Nanobody variants against bacterial MmcQ

The nanobody covers a mostly helical surface of the bacterial protein MmcQ, where leucine, isoleucine and proline side chains lie among charged groups, many of them glutamates. All structures and outcomes described here are computed predictions, and none has been tested in the laboratory.

Target sequence: MDKTALFTWLDQRFSTKPEYLFKKHPEYAVFRHLKNKKWYALYMEVYPSVFNIDKQETWPILNVKLNPELIELLRLQPGYYPAYHMNKNYWLSIHLTAITLEELIPLIEESYYLTMEKRKK

Starting nanobody: EVQLVESGGGLVQPGGSLRLSCAASVFSFSYYFMSWVRQAPGKGLEWIGVISTDGSKDYNPSLKSLVTISRDNSKNTLYLQMNSLRAEDTATYYCAELIAIKGLLIYITFGIWGQGTTVTVSS

Predicted structure:
Amino acid sequence: MDKTALFTWLDQRFSTKPEYLFKKHPEYAVFRHLKNKKWYALYMEVYPSVFNIDKQETWPILNVKLNPELIELLRLQPGYYPAYHMNKNYWLSIHLTAITLEELIPLIEESYYLTMEKRKK
Amino acid sequence: EVQLVESGGGLVQPGGSLRLSCAASVFSFSYYFMSWVRQAPGKGLEWIGVISTDGSKDYNPSLKSLVTISRDNSKNTLYLQMNSLRAEDTATYYCAELIAIKGLLIYITFGIWGQGTTVTVSS
């Protein structure tokens, strides 16, 4: 999925704009809820060596929060990796070029939902 | 919060018909595969069928002639039409959300089943 199309879709769907919070990585974009300010997605451009893959080009990566059981299943598939920079039990790194829009949209929706409400006391 | 609420169950005579509904509170309902399953008393879960994002359907072959799955994306609602009901169709009926990843269908709700809706087929 193209970066510009993704950011446009997030703005249209959730009214969230990218926040560029990383001085050393100006391309990293945080997407957070307007109300509670929690992050539901983190866009990065990383060398695949962070996933033990030897490639010389950066990959567009989206981190999303998901249920641990779903993460366990997804990381067995091409394009899904243990989260870079976030808790690997609750976050997943998605290689945006390797997946379809139909796969991505429900995963972003789940991340938005999980971070929108407090679950379990 | 995300919820699936089944309704439309009840007592019906053998040979009768019934339409079940599943109200979903997902944000982008049209991007999810949806499925119906059932559980007869004392038995395991039985898959009924699935409807894809584009409306394509696939059914359990043993039930295909008796059921029709449909969806109304404008109402975030999934339907199960059942005809020619038999006593063996007595069960609690559940709906579920799925995603398609690399040709696999994966339940995204992960054990968050609704209460279901109970259908009893009896004279």

The starting nanobody meets this surface with two of its binding loops, CDR1 and CDR3. Residues are numbered sequentially along each chain, without an antibody numbering scheme. Each candidate is made from the working design, meaning the best nanobody so far, and is compared with it.

1. What does Y32S do in CDR1? The candidate is predicted to bind more weakly. The binder's Y32 rests against target P106, a common pairing of an aromatic ring with proline. Serine is probably too small to cover that surface, though the candidate cannot be placed reliably enough to show its contacts.

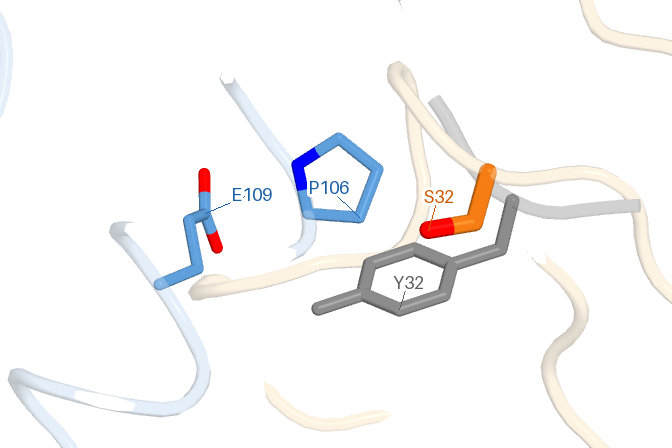
Y32S beside target P106 and E109, with the old side chain in gray, the new one in orange and target residues in blue. Each close-up shows one of several predicted models, with close polar atoms joined by dashes; the discussion ignores those that don't recur across predictions.

2. How does K102F in CDR3 fare? It is far inferior by the score. The binder's K102 forms a salt bridge with target E103, bonds to it through its own backbone, and also hydrogen-bonds to the backbone of target A98. No dependable pose emerges with phenylalanine, whose lack of charge and side-chain hydrogen bonding likely explains the loss.

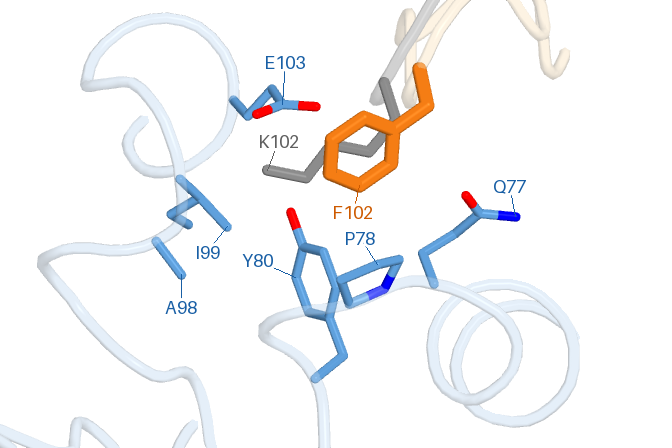
K102F with target Q77, P78, Y80, A98, I99 and E103.

3. What about I99M, which exchanges one nonpolar CDR3 residue for another? This change is expected to hurt. The binder's I99 sits against target P106 and L107, while the methionine version has no clear placement. A branched, fairly rigid side chain may fit this helix surface better than a long, flexible one.

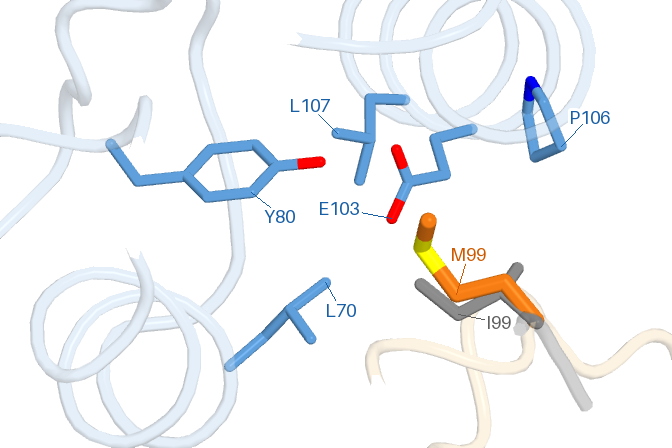
I99M among target L70, Y80, E103, P106 and L107.

4. What happens when S28D and I101V are made together? The candidate is predicted to bind much more weakly. In CDR1, S28 hydrogen-bonds to target R13 and E109, and in CDR3, I101 nestles against target L74, Q77, Y80 and E103. Aspartate could repel E109 and valine could leave a gap, but the new pose is uncertain and this candidate alone cannot separate the two effects.

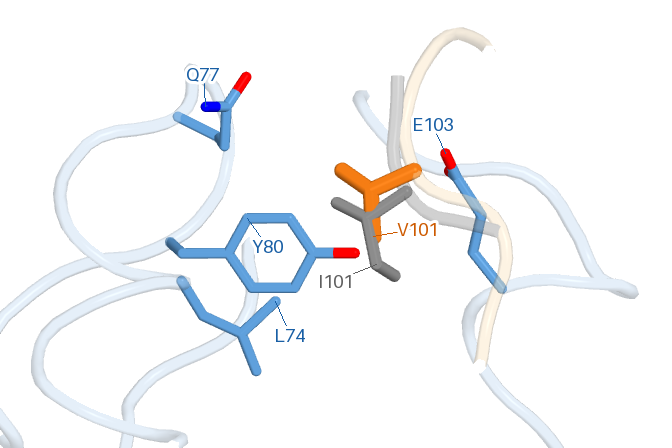
I101V, one of the paired changes, with target L74, Q77, Y80 and E103.

5. How does I101V do alone? It is inferior by the score, though less severely than the pair. Valine is one carbon smaller and presumably fills the space by target L74 and Y80 less well, although its position is unresolved. The milder loss suggests that S28D adds harm of its own in candidate 4.

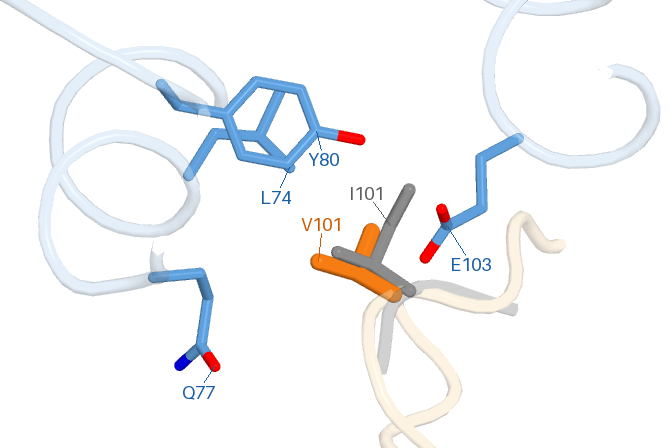
I101V alone, with target L74, Q77, Y80 and E103.

6. What comes of L104N with I108N, both in CDR3? Together they are expected to hurt a great deal. The binder's L104 only grazes target Q77, and its I108 just brushes target N67, L70, P106 and E110. Such light contacts hardly explain so large a loss, and the candidate has no trustworthy pose. One or both nonpolar residues may help to shape the loop.

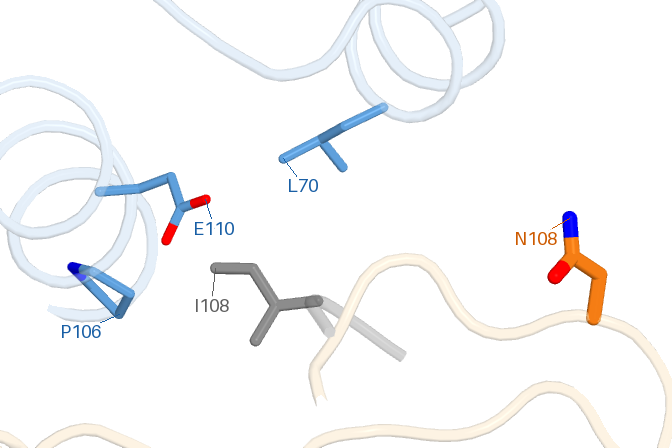
I108N laid onto the earlier design's pose, near target L70, P106 and E110.

7. What is the effect of Y31R in CDR1? Predicted binding is weaker. The binder's Y31 lies against target I105, and a flat ring plausibly covers this nonpolar side chain better than a flexible, charged arginine does. Where the arginine would settle remains unclear.

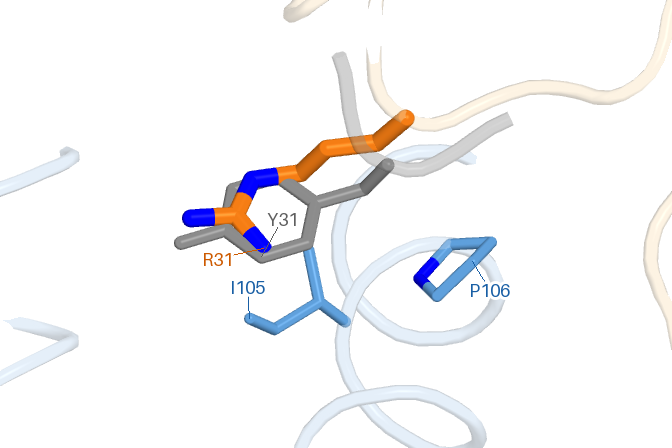
Y31R next to target I105 and P106.

8. How does Y32N compare with the working design? It is predicted to bind far more weakly, and it yields no convincing pose. Like serine, asparagine removes the ring that meets target P106, so both results point to a need for a broad packing surface. The contacts do not explain why asparagine costs more.

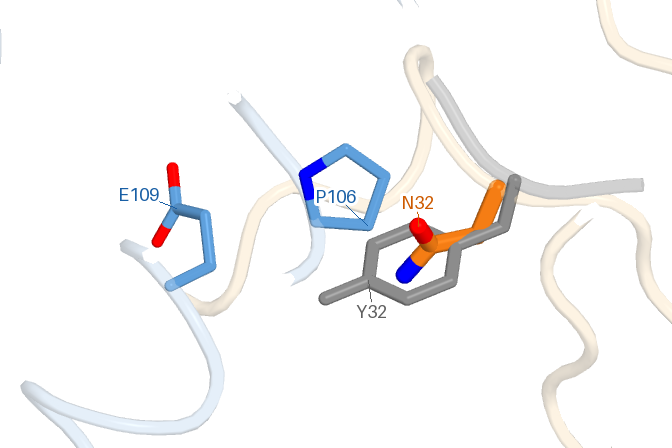
Y32N next to target P106 and E109.

9. What if S28N is combined with Y31F? The pair is inferior by the score, so the starting nanobody remains the working design. Asparagine may be too long to reproduce serine's hydrogen bonds to target R13 and E109. Phenylalanine retains a ring that could meet target I105 but lacks the hydroxyl. Neither change is isolated, and the modelled complex is too uncertain to assign blame.

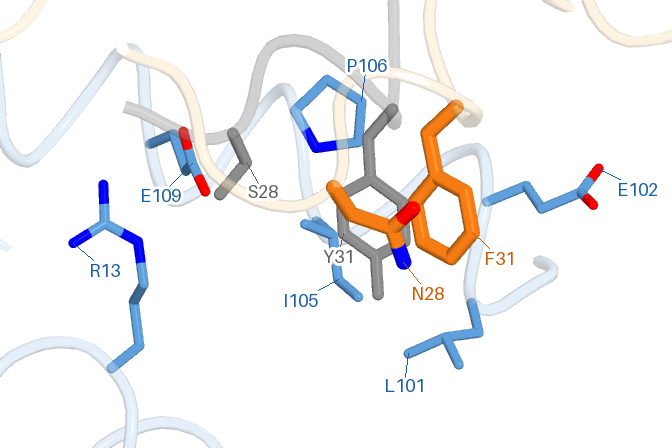
Y31F and S28N with target R13, L101, E102, I105, P106 and E109.

10. Where do F27L in CDR1 and I108L in CDR3 lead? This candidate is predicted to bind more tightly and becomes the working design. The binder's F27 touches target R13, E109, Y112 and M116, whereas L27 keeps only R13. Its L108 presses against target E110, which isoleucine only brushed, and its I99 gains contact with target L70. Better seating of CDR3 may outweigh the lost CDR1 contacts, but neither change can be credited alone.

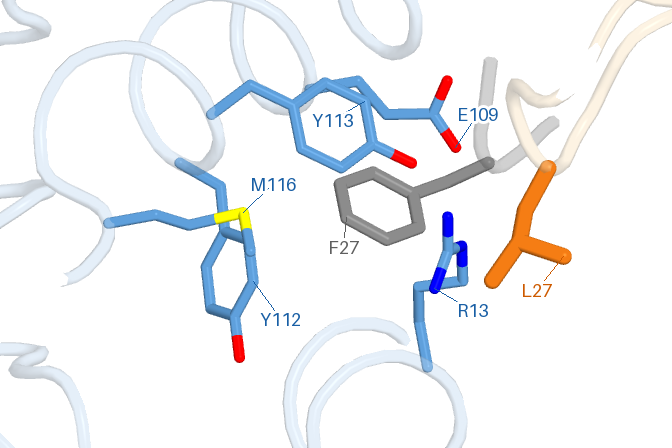
F27L with target R13, E109, Y112, Y113 and M116.

11. How does I101V behave in this new setting? It is again expected to hurt, and isoleucine stays. Here the binder's I101 contacts target L74, Y80 and E103. Valine keeps L74 and Y80 but trades E103 for Q77, while the binder's L27 picks up target F14. A loss in both backgrounds suggests that this site rewards the extra reach of isoleucine.

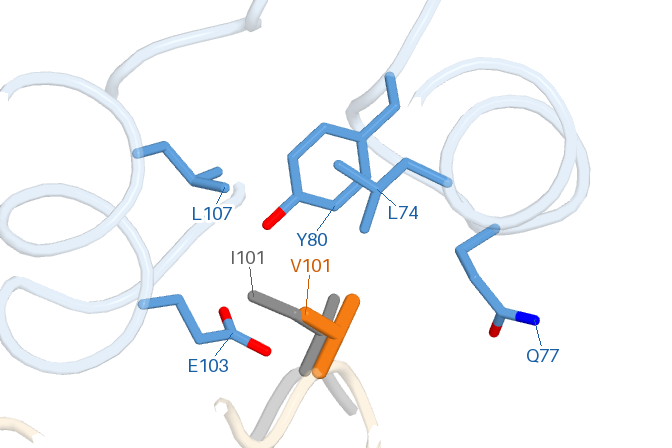
I101V among target L74, Q77, Y80, E103 and L107.

12. What does F33Y do in CDR1? The candidate is superior by the score, and the change is carried forward. Neither ring makes steady contact with the target. Elsewhere, the backbone of the binder's V26 gains a hydrogen bond to target Y113, and the backbone of its K102 loses one to target E103. The effect is probably indirect, perhaps through the way the loops sit.

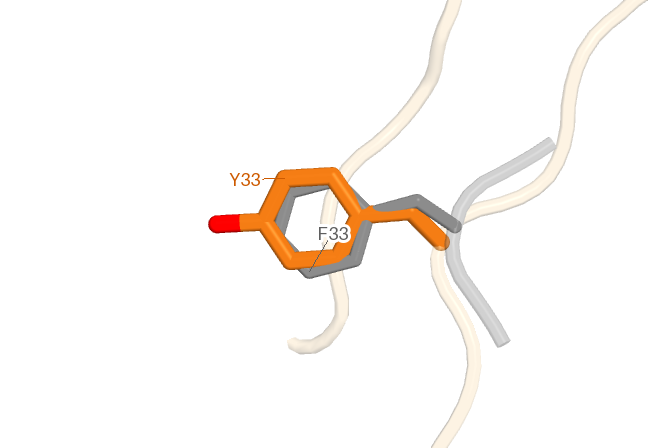
F33Y, with no target residue close enough to be drawn.

13. And A100N in CDR3? It is expected to help, and it joins the working design. Alanine and asparagine both merely skim target E103, so the local contacts offer no explanation. In CDR2, however, the binder's T53 now touches and hydrogen-bonds to target E102, which may reflect a small shift in the nanobody's position.

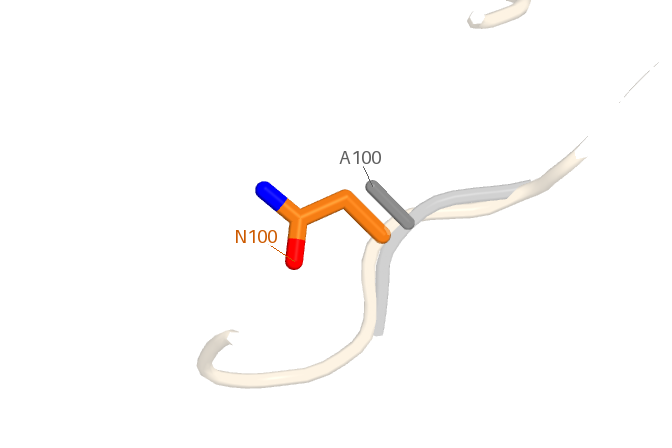
A100N, with no target residue near enough to appear.

14. What follows from S28T? Predicted binding is about the same, and the working design keeps serine. Threonine makes the same hydrogen bonds to target R13 and E109, including the one from the binder's backbone to E109. The hydroxyl seems to be what matters, with room to spare for an added methyl group.

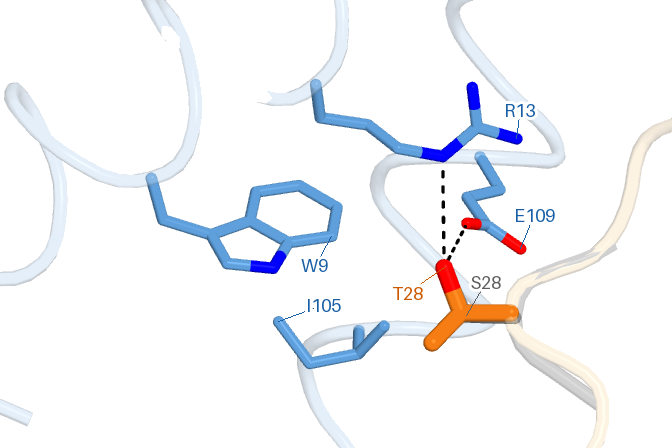
S28T with target W9, R13, I105 and E109.

15. How does S28R fare at the same position? It is predicted to bind more weakly and is set aside. Arginine gives up serine's hydrogen bonds and lies against target R13, bringing positive charges together. The binder's V26 also loses its backbone bonds to target R13 and Y113, and its Y31 loses contact with target L101. New backbone bonds from the binder's E1 and V2 to target Y113 apparently do not compensate.

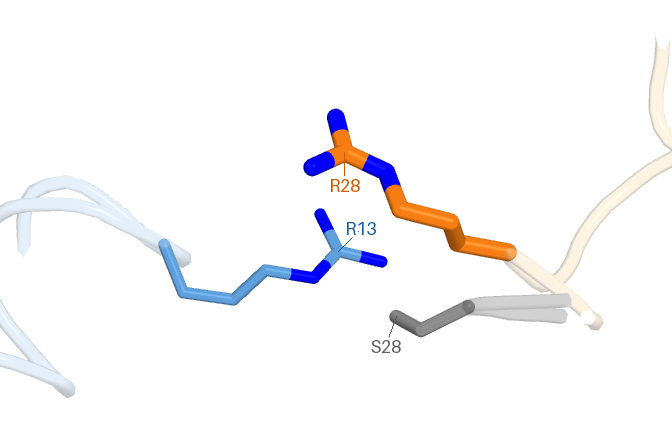
S28R beside target R13, with the old binder laid onto the new pose.

The best design of the series is candidate 13, which carries F27L, F33Y, A100N and I108L. It is far superior to the starting nanobody by the score, and its interface is predicted with confidence.

Final nanobody: EVQLVESGGGLVQPGGSLRLSCAASVLSFSYYYMSWVRQAPGKGLEWIGVISTDGSKDYNPSLKSLVTISRDNSKNTLYLQMNSLRAEDTATYYCAELINIKGLLIYLTFGIWGQGTTVTVSS

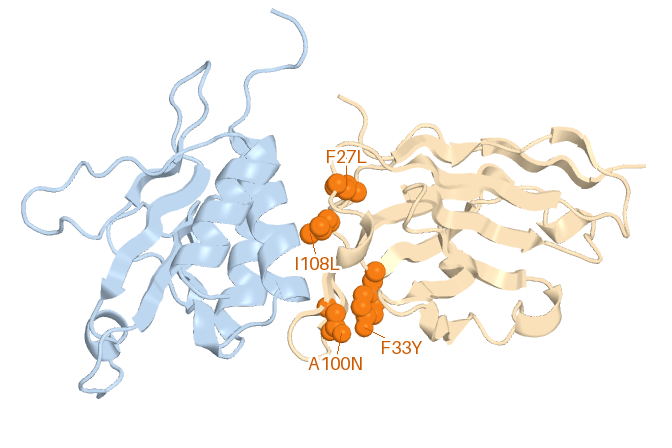
The whole final complex, with the target in pale blue, the binder in pale orange and side chains that differ from the start as orange spheres.

In the binder's CDR1, the predictions favor a small hydroxyl side chain at 28, serine or threonine, to bond with target R13 and E109. They favor tyrosine at 31, which covers target L101, E102, I105 and P106, and at 32, which rests on target P106 and bonds to E109. In the final model, the binder's V26 backbone and its T53 in CDR2 add further hydrogen bonds.

In CDR3, they favor isoleucine at 99 against target P106, isoleucine at 101 against the patch around target L74 and Y80, and a positive lysine at 102 to pair with target E103. The binder's I106 and F110 cover the area around target L70, though neither is varied here. Leucines at binder positions 27 and 108 are favored as a pair, while Y33 and N100 appear to help indirectly.

The predictions argue against small polar residues at binder position 32, arginine at 31, methionine at 99, valine at 101, phenylalanine at 102, and asparagine at 104 and 108 together. They also disfavor arginine, and probably aspartate, at 28, where either charge would meet a like charge on the target.